Designing a helical minibinder for an archaeal 2Fe-2S domain protein

The binder covers a surface built from helices and loops, where phenylalanines, prolines and a valine form a nonpolar patch beside a row of acidic side chains. This surface belongs to a 2Fe-2S iron-sulfur cluster binding domain-containing protein from a Desulfurococcaceae archaeon. All structures and binding outcomes here are computed predictions, not laboratory measurements.

Target: MVRVYVDGVEVDVPKGSTVLEAVAKAEREVPTLCYLGGVFSEATCRVCVVKAGGRVVPACAYPVSEGLKVVTEDEELARLRRISLELILASHRVSCWNCFAKSSCRLLGVARRLGVEGLPVCSECPLYGSSCLVARGEPCLGALTVAGCGATCPRSGSPCVGCRGYVSSERVWGEAVANHYRRYLKSLEDLRTAVEFFWTYLPPNLRRYLGGGP

Starting binder: MLLLKLLLRILKLLLKKLHKIMMEIMMNNDDDDDDEDGEEFLRRHKMAMAMYKIYKKLKKMEKKIEKKMKK

In silico complex, binder last:
């Protein structure tokens, strides 16, 4: 057994344990993305960072040592985790409107825990694919609207009206228009009308994805 | 010709008023904090969707009249 101090709490873990296992035994939580307990650990996403012996390390892969002192939360760690997740999201092709794995998505769960913004309402919506309101021909704005409301309107069978404001990512707009709206809507006219009616301002670089003139 | 111009002017005024009313409905609770009742929010959403459907129909009529006036 190896003695570890997690946020000042003493725990004993077997020799060869990871810092993440010691954190769990101390009944503390650290976000993980590329770790599946007992199956694999990649340590490549760096969302699970902690301070061990004064150094920032990935908890999922860093081995414990006798008397190791672990800090699980401070302002620097929170910032590092958020930056790491934002980098992952920058390379991720958002398709929550058609993602069957959405209800069990660890990426979404970590994003919510860390307060990372910019995901569409569809990330919180239980509807996807053929069950989506857009698949029924309705110009739901959920794919273009910032998440945070829990997708209240689509859950009730009503299209999102964009009350939380537009997502600013051109990548999300491109994916949503090309792979969701154009797939199910006969034309973008109804979507353009909804955007015009519900939003007072939409910058020109985003409006171009709707195919409209000035 | 005078009739089409009058209809277009009336439609433009209706579209502007409808949008203004919708914005007032969504903005009148800006003074409220986080306490808004979920049922009240859904009622406002239902009203906004109804107004959007009317707006869409009027917008299509406006386009048809504008097309006729260009001939």
């Amino acid at each position: 057994m190896v003695r570890v101090y997690v946020d000042g709490v003493e725990v004993d873990v077997p020799k060869g344990s990871t810092v993440l296992e010691a954190v769990a035994k101390a009944e503390r939580e650290v976000p993980t993305l590329c770790y599946l307990g007992g199956v694999f650990s990649e340590a490549t996403c760096r969302v699970c960072v902690v301070k061990a012996g004064g150094r920032v390390v990935p908890a999922c892969a860093y081995p414990v040592s006798e008397g190791l002192k672990v800090v699980t939360e401070d302002e620097e760690l929170a910032r590092l985790r958020r930056i790491s997740l934002e980098l992952i999201l920058a390379s991720h092709r958002v398709s929550c409107w058609n993602c069957f794995a959405k209800s069990s998505c660890r990426l979404l769960g970590v994003a919510r825990r860390l307060g990372v913004e910019g995901l569409p309402v569809c990330s919180e919506c239980p509807l996807y694919g053929s069950s989506c309101l857009v698949a029924r021909g309705e110009p739901c704005l959920g794919a273009l609207t910032v998440a945070g409301c829990g997708a209240t309107c689509p859950r009730s069978g009503s299209p999102c009206v964009g009350c939380r404001g537009y997502v600013s990512s051109e990548r999300v707009w491109g994916e949503a228009v090309a792979n969701h709206y154009r797939r199910y809507l006969k034309s973008l006219e109804d979507l353009r009308t909804a955007v015009e009616f519900f939003w007072t301002y939409l910058p020109p670089n985003l409006r171009r994805y709707l195919g409209g003139g000035p | 010709m005078l009739l089409l111009k009058l209809l277009l002017r009336i439609l433009k005024l209706l579209l502007k008023k409808l949008h203004k009313i919708m914005m007032e409905i969504m903005m009148n609770n800006d003074d409220d904090d986080d306490d808004e009742d979920g049922e009240e929010f859904l009622r406002r959403h239902k009203m906004a969707m109804a107004m959007y459907k009317i707006y869409k129909k009027l917008k299509k009529m406006e386009k048809k009249i504008e097309k006729k006036m260009k001939k």

The binder has 71 residues, and every residue named with a number above that belongs to the target. The binder's first helix brings H19 and M22 against the target's F197. Its second helix lays F41, H45 and M49 on the stretch from C153 to C163, sets Y52 and Y55 near F197, and pairs K56, K59 and K63 with D190, E196 and E189, respectively. Each candidate is made from, and compared with, the best design so far, called the template.

Candidate 1. Looking at Y52N, K56R and K63R, the predicted binding verdict is strongly unfavorable. In the template, Y52 rests against the target's P139, T193, A194, F197 and F198 and hydrogen-bonds to the D190 backbone. The candidate has no reliable pose. Arginine preserves both lysines' charge, so suspicion falls on the small, polar asparagine.

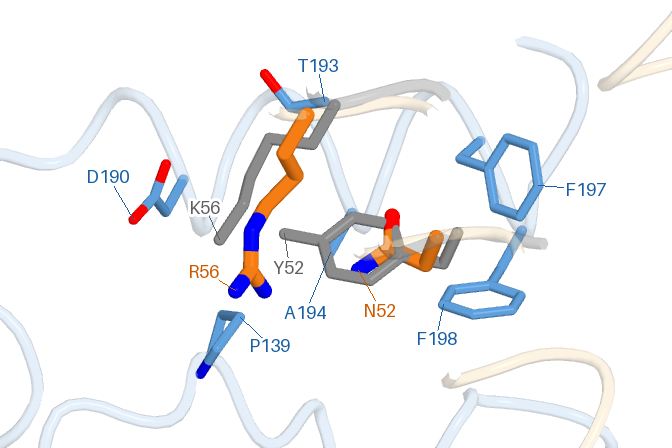
Y52N and K56R near the target's D190, T193, F197 and F198, with old side chains gray, new ones orange and target residues blue. These views use one predicted model apiece and draw its polar contacts as dashes; only those that persist from model to model count as bonds in the text.

Candidate 2. It would seem that M23F, Y52S and K63F leave predicted affinity far lower. Again the binder cannot be placed with confidence. Serine removes the tyrosine ring, F63 cannot form a salt bridge with E189, and F23 adds bulk where methionine only grazes T200. Any of these could contribute.

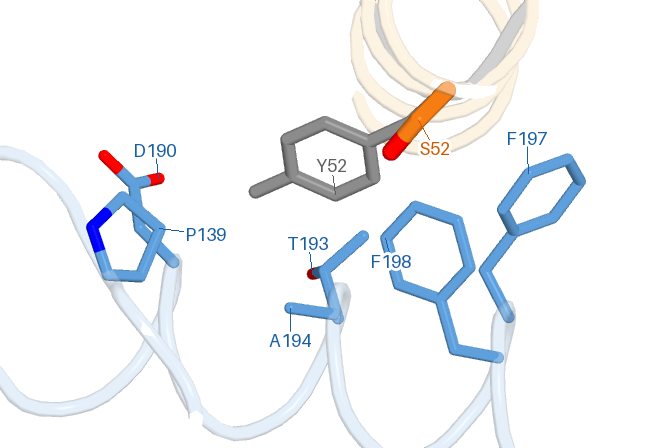
Y52S, laid onto the earlier design's pose, near the target's P139, F197 and F198.

Candidate 3. H19K versus the template: stronger predicted binding. On the first helix, histidine hydrogen-bonds to the target's F197 backbone. Lysine still leans on F197 but bonds to the backbone of E196 and W199, while the binder's M23 settles against T200. A long, flexible chain with a positive tip probably suits the carbonyl oxygens where this target helix ends. This candidate becomes the template.

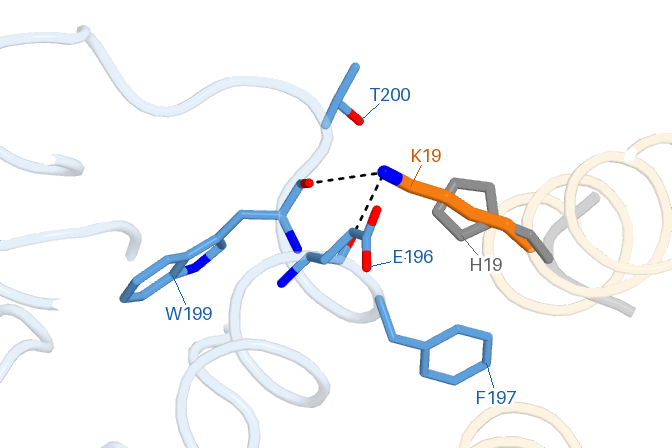
H19K beside the target's E196, F197, W199 and T200.

Candidate 4. In this model, K19Q, Y55F and K59P appear to leave the binder much worse at binding the target. Glutamine trades the lysine's backbone bonds for a bond to F198, and M22 loses both target phenylalanines. F55 packs as tyrosine does. P59 gives up the E196 salt bridge and may also distort the second helix.

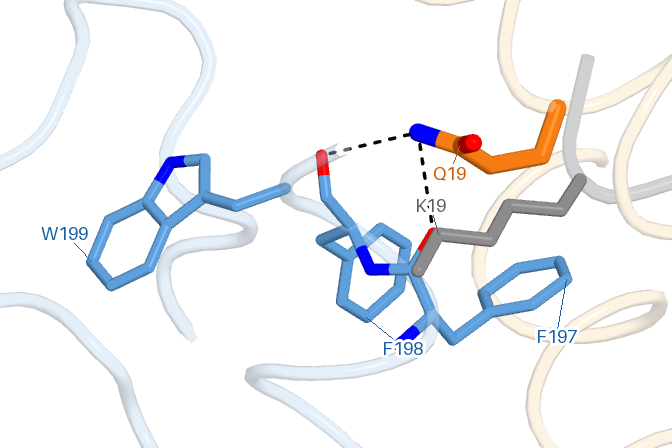
K19Q near the target's F197, F198 and W199, with the old binder laid onto the new pose.

Candidate 5. Looking at K19E, M22L and K59N, the computed verdict is strongly unfavorable. L22 keeps methionine's contacts with F197 and F198. However, E19 makes no backbone bonds, and N59 no longer pairs with E196. Removing positive charge and adding negative charge beside an acidic surface is a plausible cause.

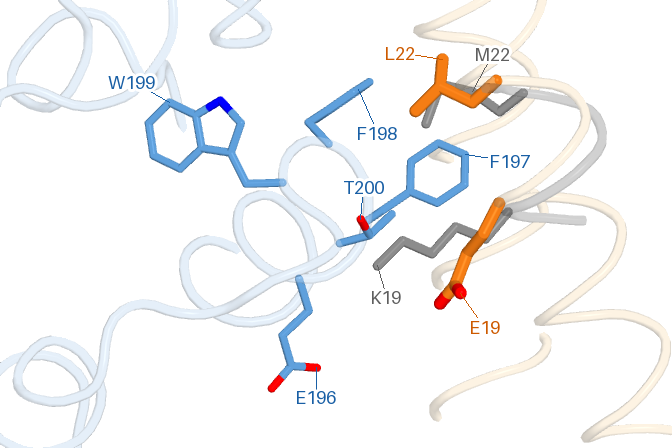
K19E and M22L near the target's E196, F197, F198 and W199.

Candidate 6. It would seem that K67R leaves predicted affinity about where it was. Neither side chain, near the end of the second helix, makes lasting contact with the target. The template keeps its lysine.

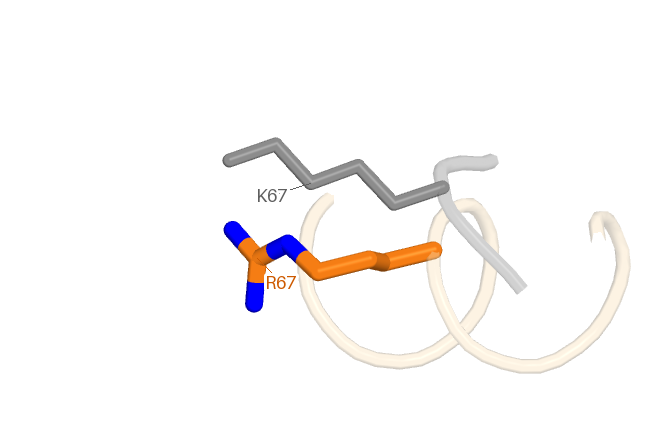
K67R, with no target residue close enough to draw.

Candidate 7. A48N, Y55R and K59E versus the template: much weaker predicted binding. No dependable pose emerges. N48 puts a polar group at the edge of the target's F197 and F198, and R55 replaces a ring lying on T193, E196 and F197. E59 would be expected to repel its former partner, E196.

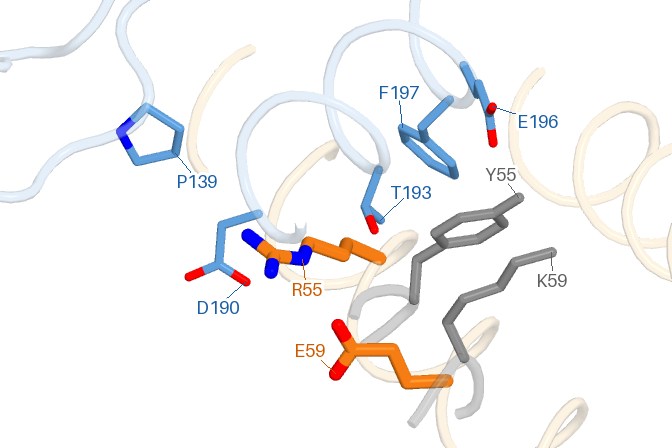
Y55R and K59E near the target's T193, E196 and F197.

Candidate 8. In this model, M51A, Y52N and K56T appear to make binding much worse. A51 still touches F197. N52 keeps F197 and F198 but loses P139, T193, A194 and the D190 backbone bond, and T56 loses the D190 salt bridge. The shorter side chains seem unable to span this part of the surface.

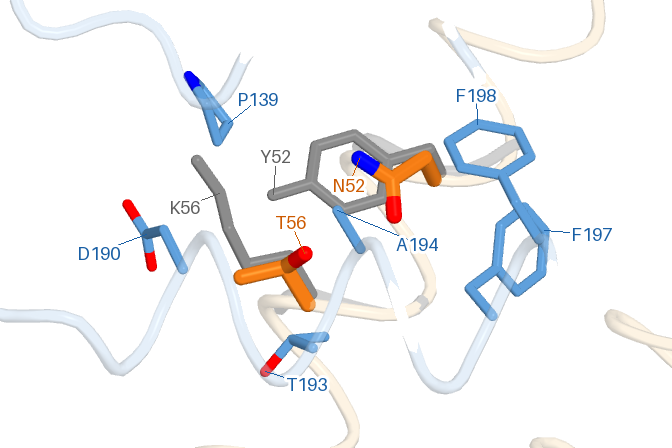
Y52N and K56T near the target's P139, D190, T193 and F197.

Candidate 9. Looking at H45N, K59R and K63R, the predicted verdict is favorable. N45 lets go of V161 but keeps C153 and the hydrogen bond to the P159 backbone, and the binder's L42 now meets T152. Both arginines retain their salt bridges, and R59 also lies against E196. Arginine's broad charged group may suit these acids, although the gain cannot be assigned to one substitution. All three enter the template.

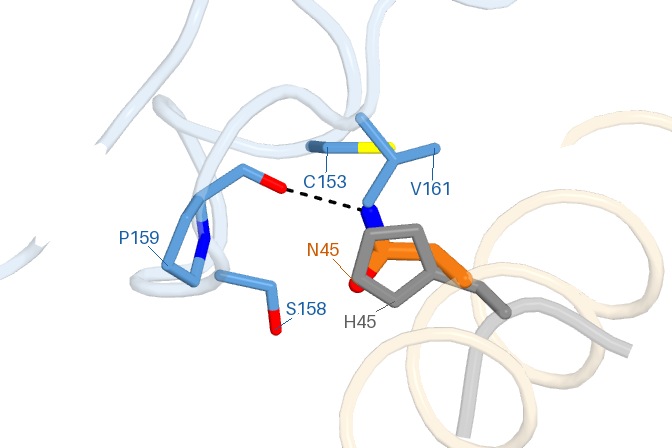
H45N beside the target's C153, S158, P159 and V161.

Candidate 10. It would seem that Y52M, Y55E and R59K leave predicted affinity far lower. The pose becomes uncertain. Methionine is nonpolar but lacks tyrosine's flat ring and hydroxyl, while E55 replaces a hydrogen-bond partner of E196 with a like charge. Losing both rings probably matters more than returning to lysine at 59.

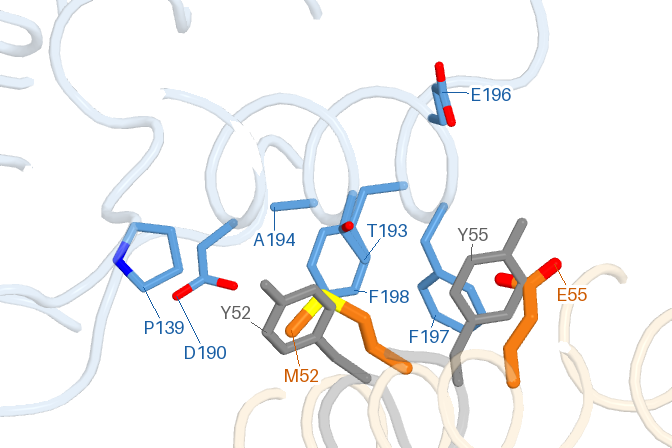
Y52M and Y55E near the target's T193, E196, F197 and F198.

Candidate 11. M26K, Y52R and K56I versus the template: much weaker predicted binding. There is no trustworthy pose to inspect. R52 brings charge to a largely nonpolar site, and I56 cannot pair with D190. K26 adds another charge where methionine brushes V161 and C163.

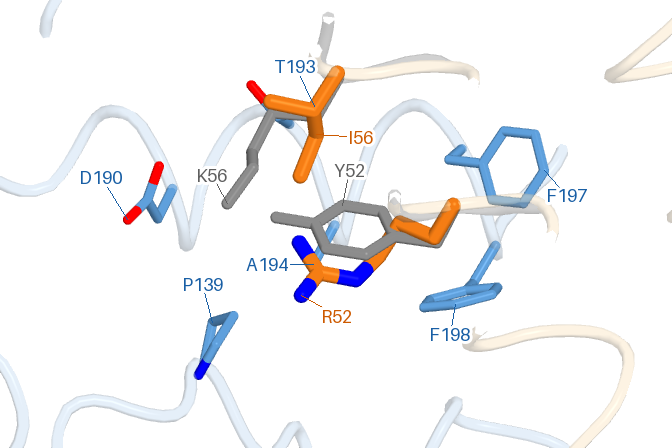
Y52R and K56I near the target's D190, T193, F197 and F198.

Candidate 12. In this model, M22L appears to leave the binder no better or worse at binding. Leucine covers F197 and F198 as methionine does, suggesting that either medium-sized nonpolar chain serves. Elsewhere, M26 gains C163 and K19 loses its bond to W199. The template keeps M22.

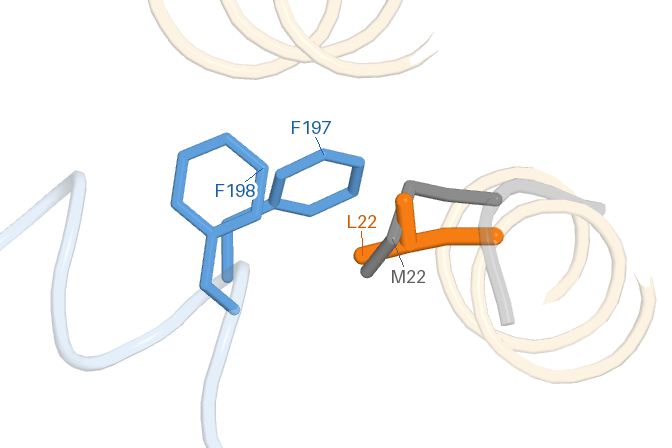
M22L against the target's F197 and F198.

Candidate 13. Looking at M22W, L42N and Y52A, the computed verdict is strongly unfavorable. W22 still meets both phenylalanines. N42 gives up leucine's packing on T152 and C153 and only skims S156, while A52 retains just F197 and F198. New contacts from the binder's M26 and A48 apparently do not make up the difference.

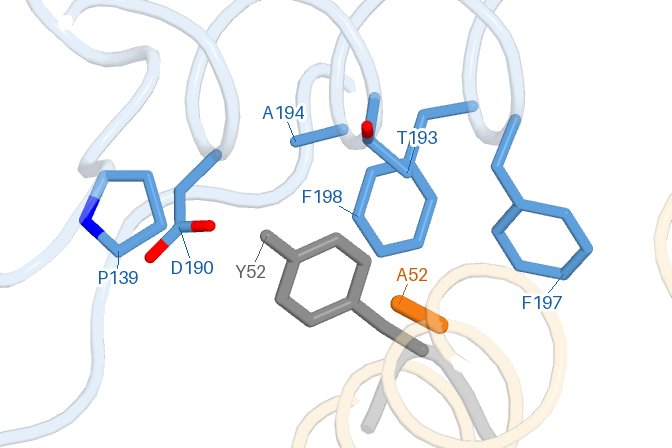
Y52A near the target's P139, A194, F197 and F198.

Candidate 14. It would seem that F41H, M51L and K60R leave predicted affinity higher. F41 sits only loosely near the target in this template, whereas H41 packs against T152, which L42 releases. L51 keeps F197, and N45 gains a hydrogen bond to S158. R60 forms a salt bridge with D190 where lysine has no stable partner. The added polar contacts may explain the gain, and all three substitutions join the template.

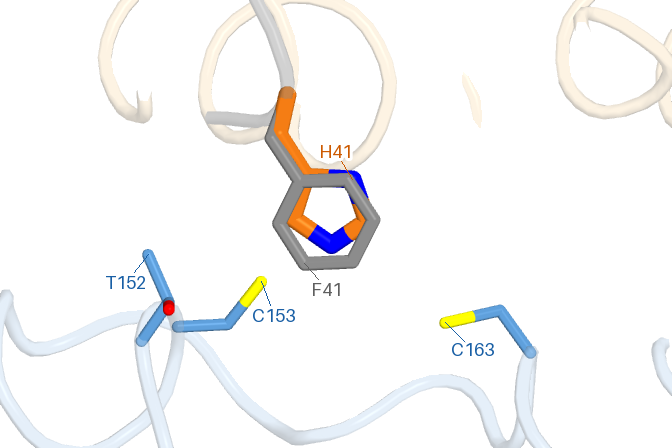
F41H beside the target's T152, C153 and C163.

Candidate 15. K16R, Y55F and K56R versus the template: roughly equivalent predicted binding. Position 16 stays clear of the target, and R56 preserves lysine's contacts with D190 and T193. F55 loses the hydrogen bond to E196 but keeps the packing, suggesting that the ring matters more than the hydroxyl. None is carried forward.

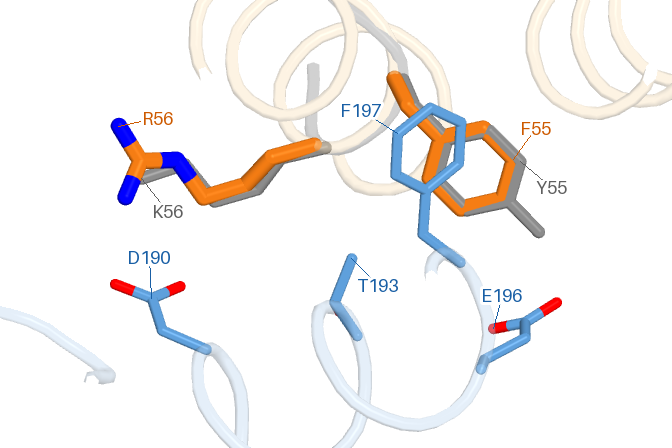
Y55F and K56R near the target's D190, T193, E196 and F197.

Candidate 16. In this model, K67R, tried on the newer template, appears to leave binding essentially unchanged. As before, neither residue holds on to the target, and K67 stays.

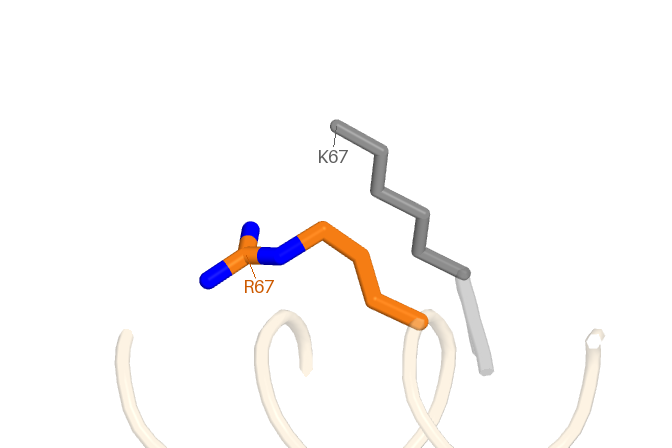
K67R, with no target residue within drawing range.

Candidate 17. Looking at M26I, Y55L and K56R, the predicted verdict is strongly unfavorable. I26 loses methionine's light contact with V161 and C163, and R56 keeps D190 but leaves T193. L55 touches only F197, giving up T193 and E196. Since candidate 15 tolerates R56 alongside F55, the missing ring is a likely cause, though I26 may contribute.

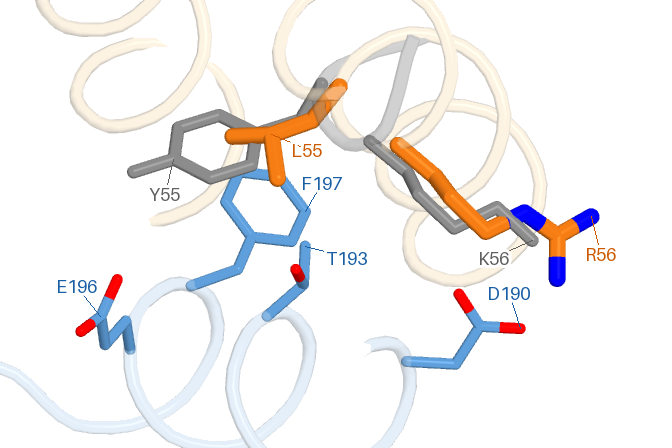
Y55L and K56R near the target's D190, T193, E196 and F197.

Candidate 18. It would seem that K19Y, R59K and R60K leave predicted affinity far lower. Y19 stays on F197 and hydrogen-bonds to T200, but forfeits the backbone bonds to E196 and W199. K59 scarcely reaches E196, and K60 loses D190. Charge alone seems insufficient here without the geometry to reach a partner.

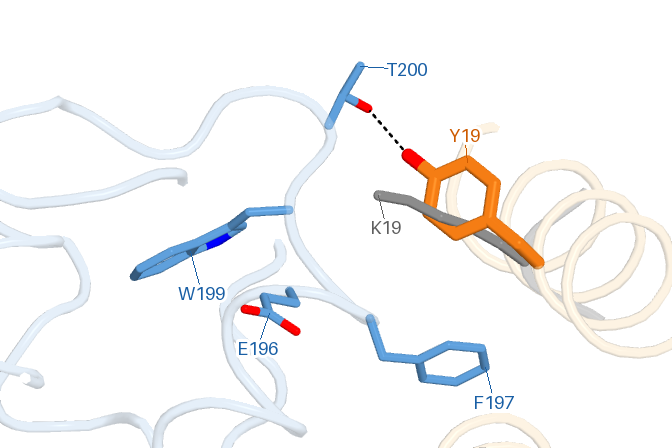
K19Y beside the target's E196, F197, W199 and T200.

The best design overall is candidate 14, carrying H19K, F41H, H45N, M51L, K59R, K60R and K63R. It is predicted to bind far better than the starting binder, with a confidently modelled interface.

Final binder: MLLLKLLLRILKLLLKKLKKIMMEIMMNNDDDDDDEDGEEHLRRNKMAMALYKIYKKLRRMERKIEKKMKK

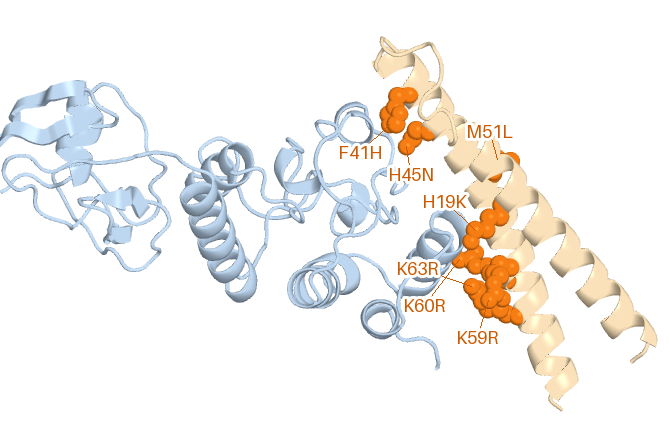
The final complex, with the target pale blue, the binder pale orange and side chains that differ from the start as orange spheres.

The predictions favor a nonpolar center around the target's F197 and F198. Tyrosine at binder position 52 spans this center and bonds to the D190 backbone. Every candidate replacing it fares far worse, although always with other substitutions present. Position 55 appears to need an aromatic ring, tyrosine or phenylalanine, while methionine or leucine serves at 22 and 51. M49 covers the target's P159, V161 and F198.

Around that center, the predictions favor long, positive side chains: lysine at 19 for the backbone of E196 and W199, lysine or arginine at 56 for D190, and arginine at 59, 60 and 63 for E196, D190 and E189. At the other end, H41, L42 and N45 fit the target's T152 to P159 stretch, though their separate contributions are unknown. Swapping lysine for arginine at 16 or 67 offers no predicted gain. The changes to avoid, judging from these mostly combined substitutions, are small or charged residues at 52, loss of the ring at 55, acids at 19, 55 or 59, and proline within the second helix.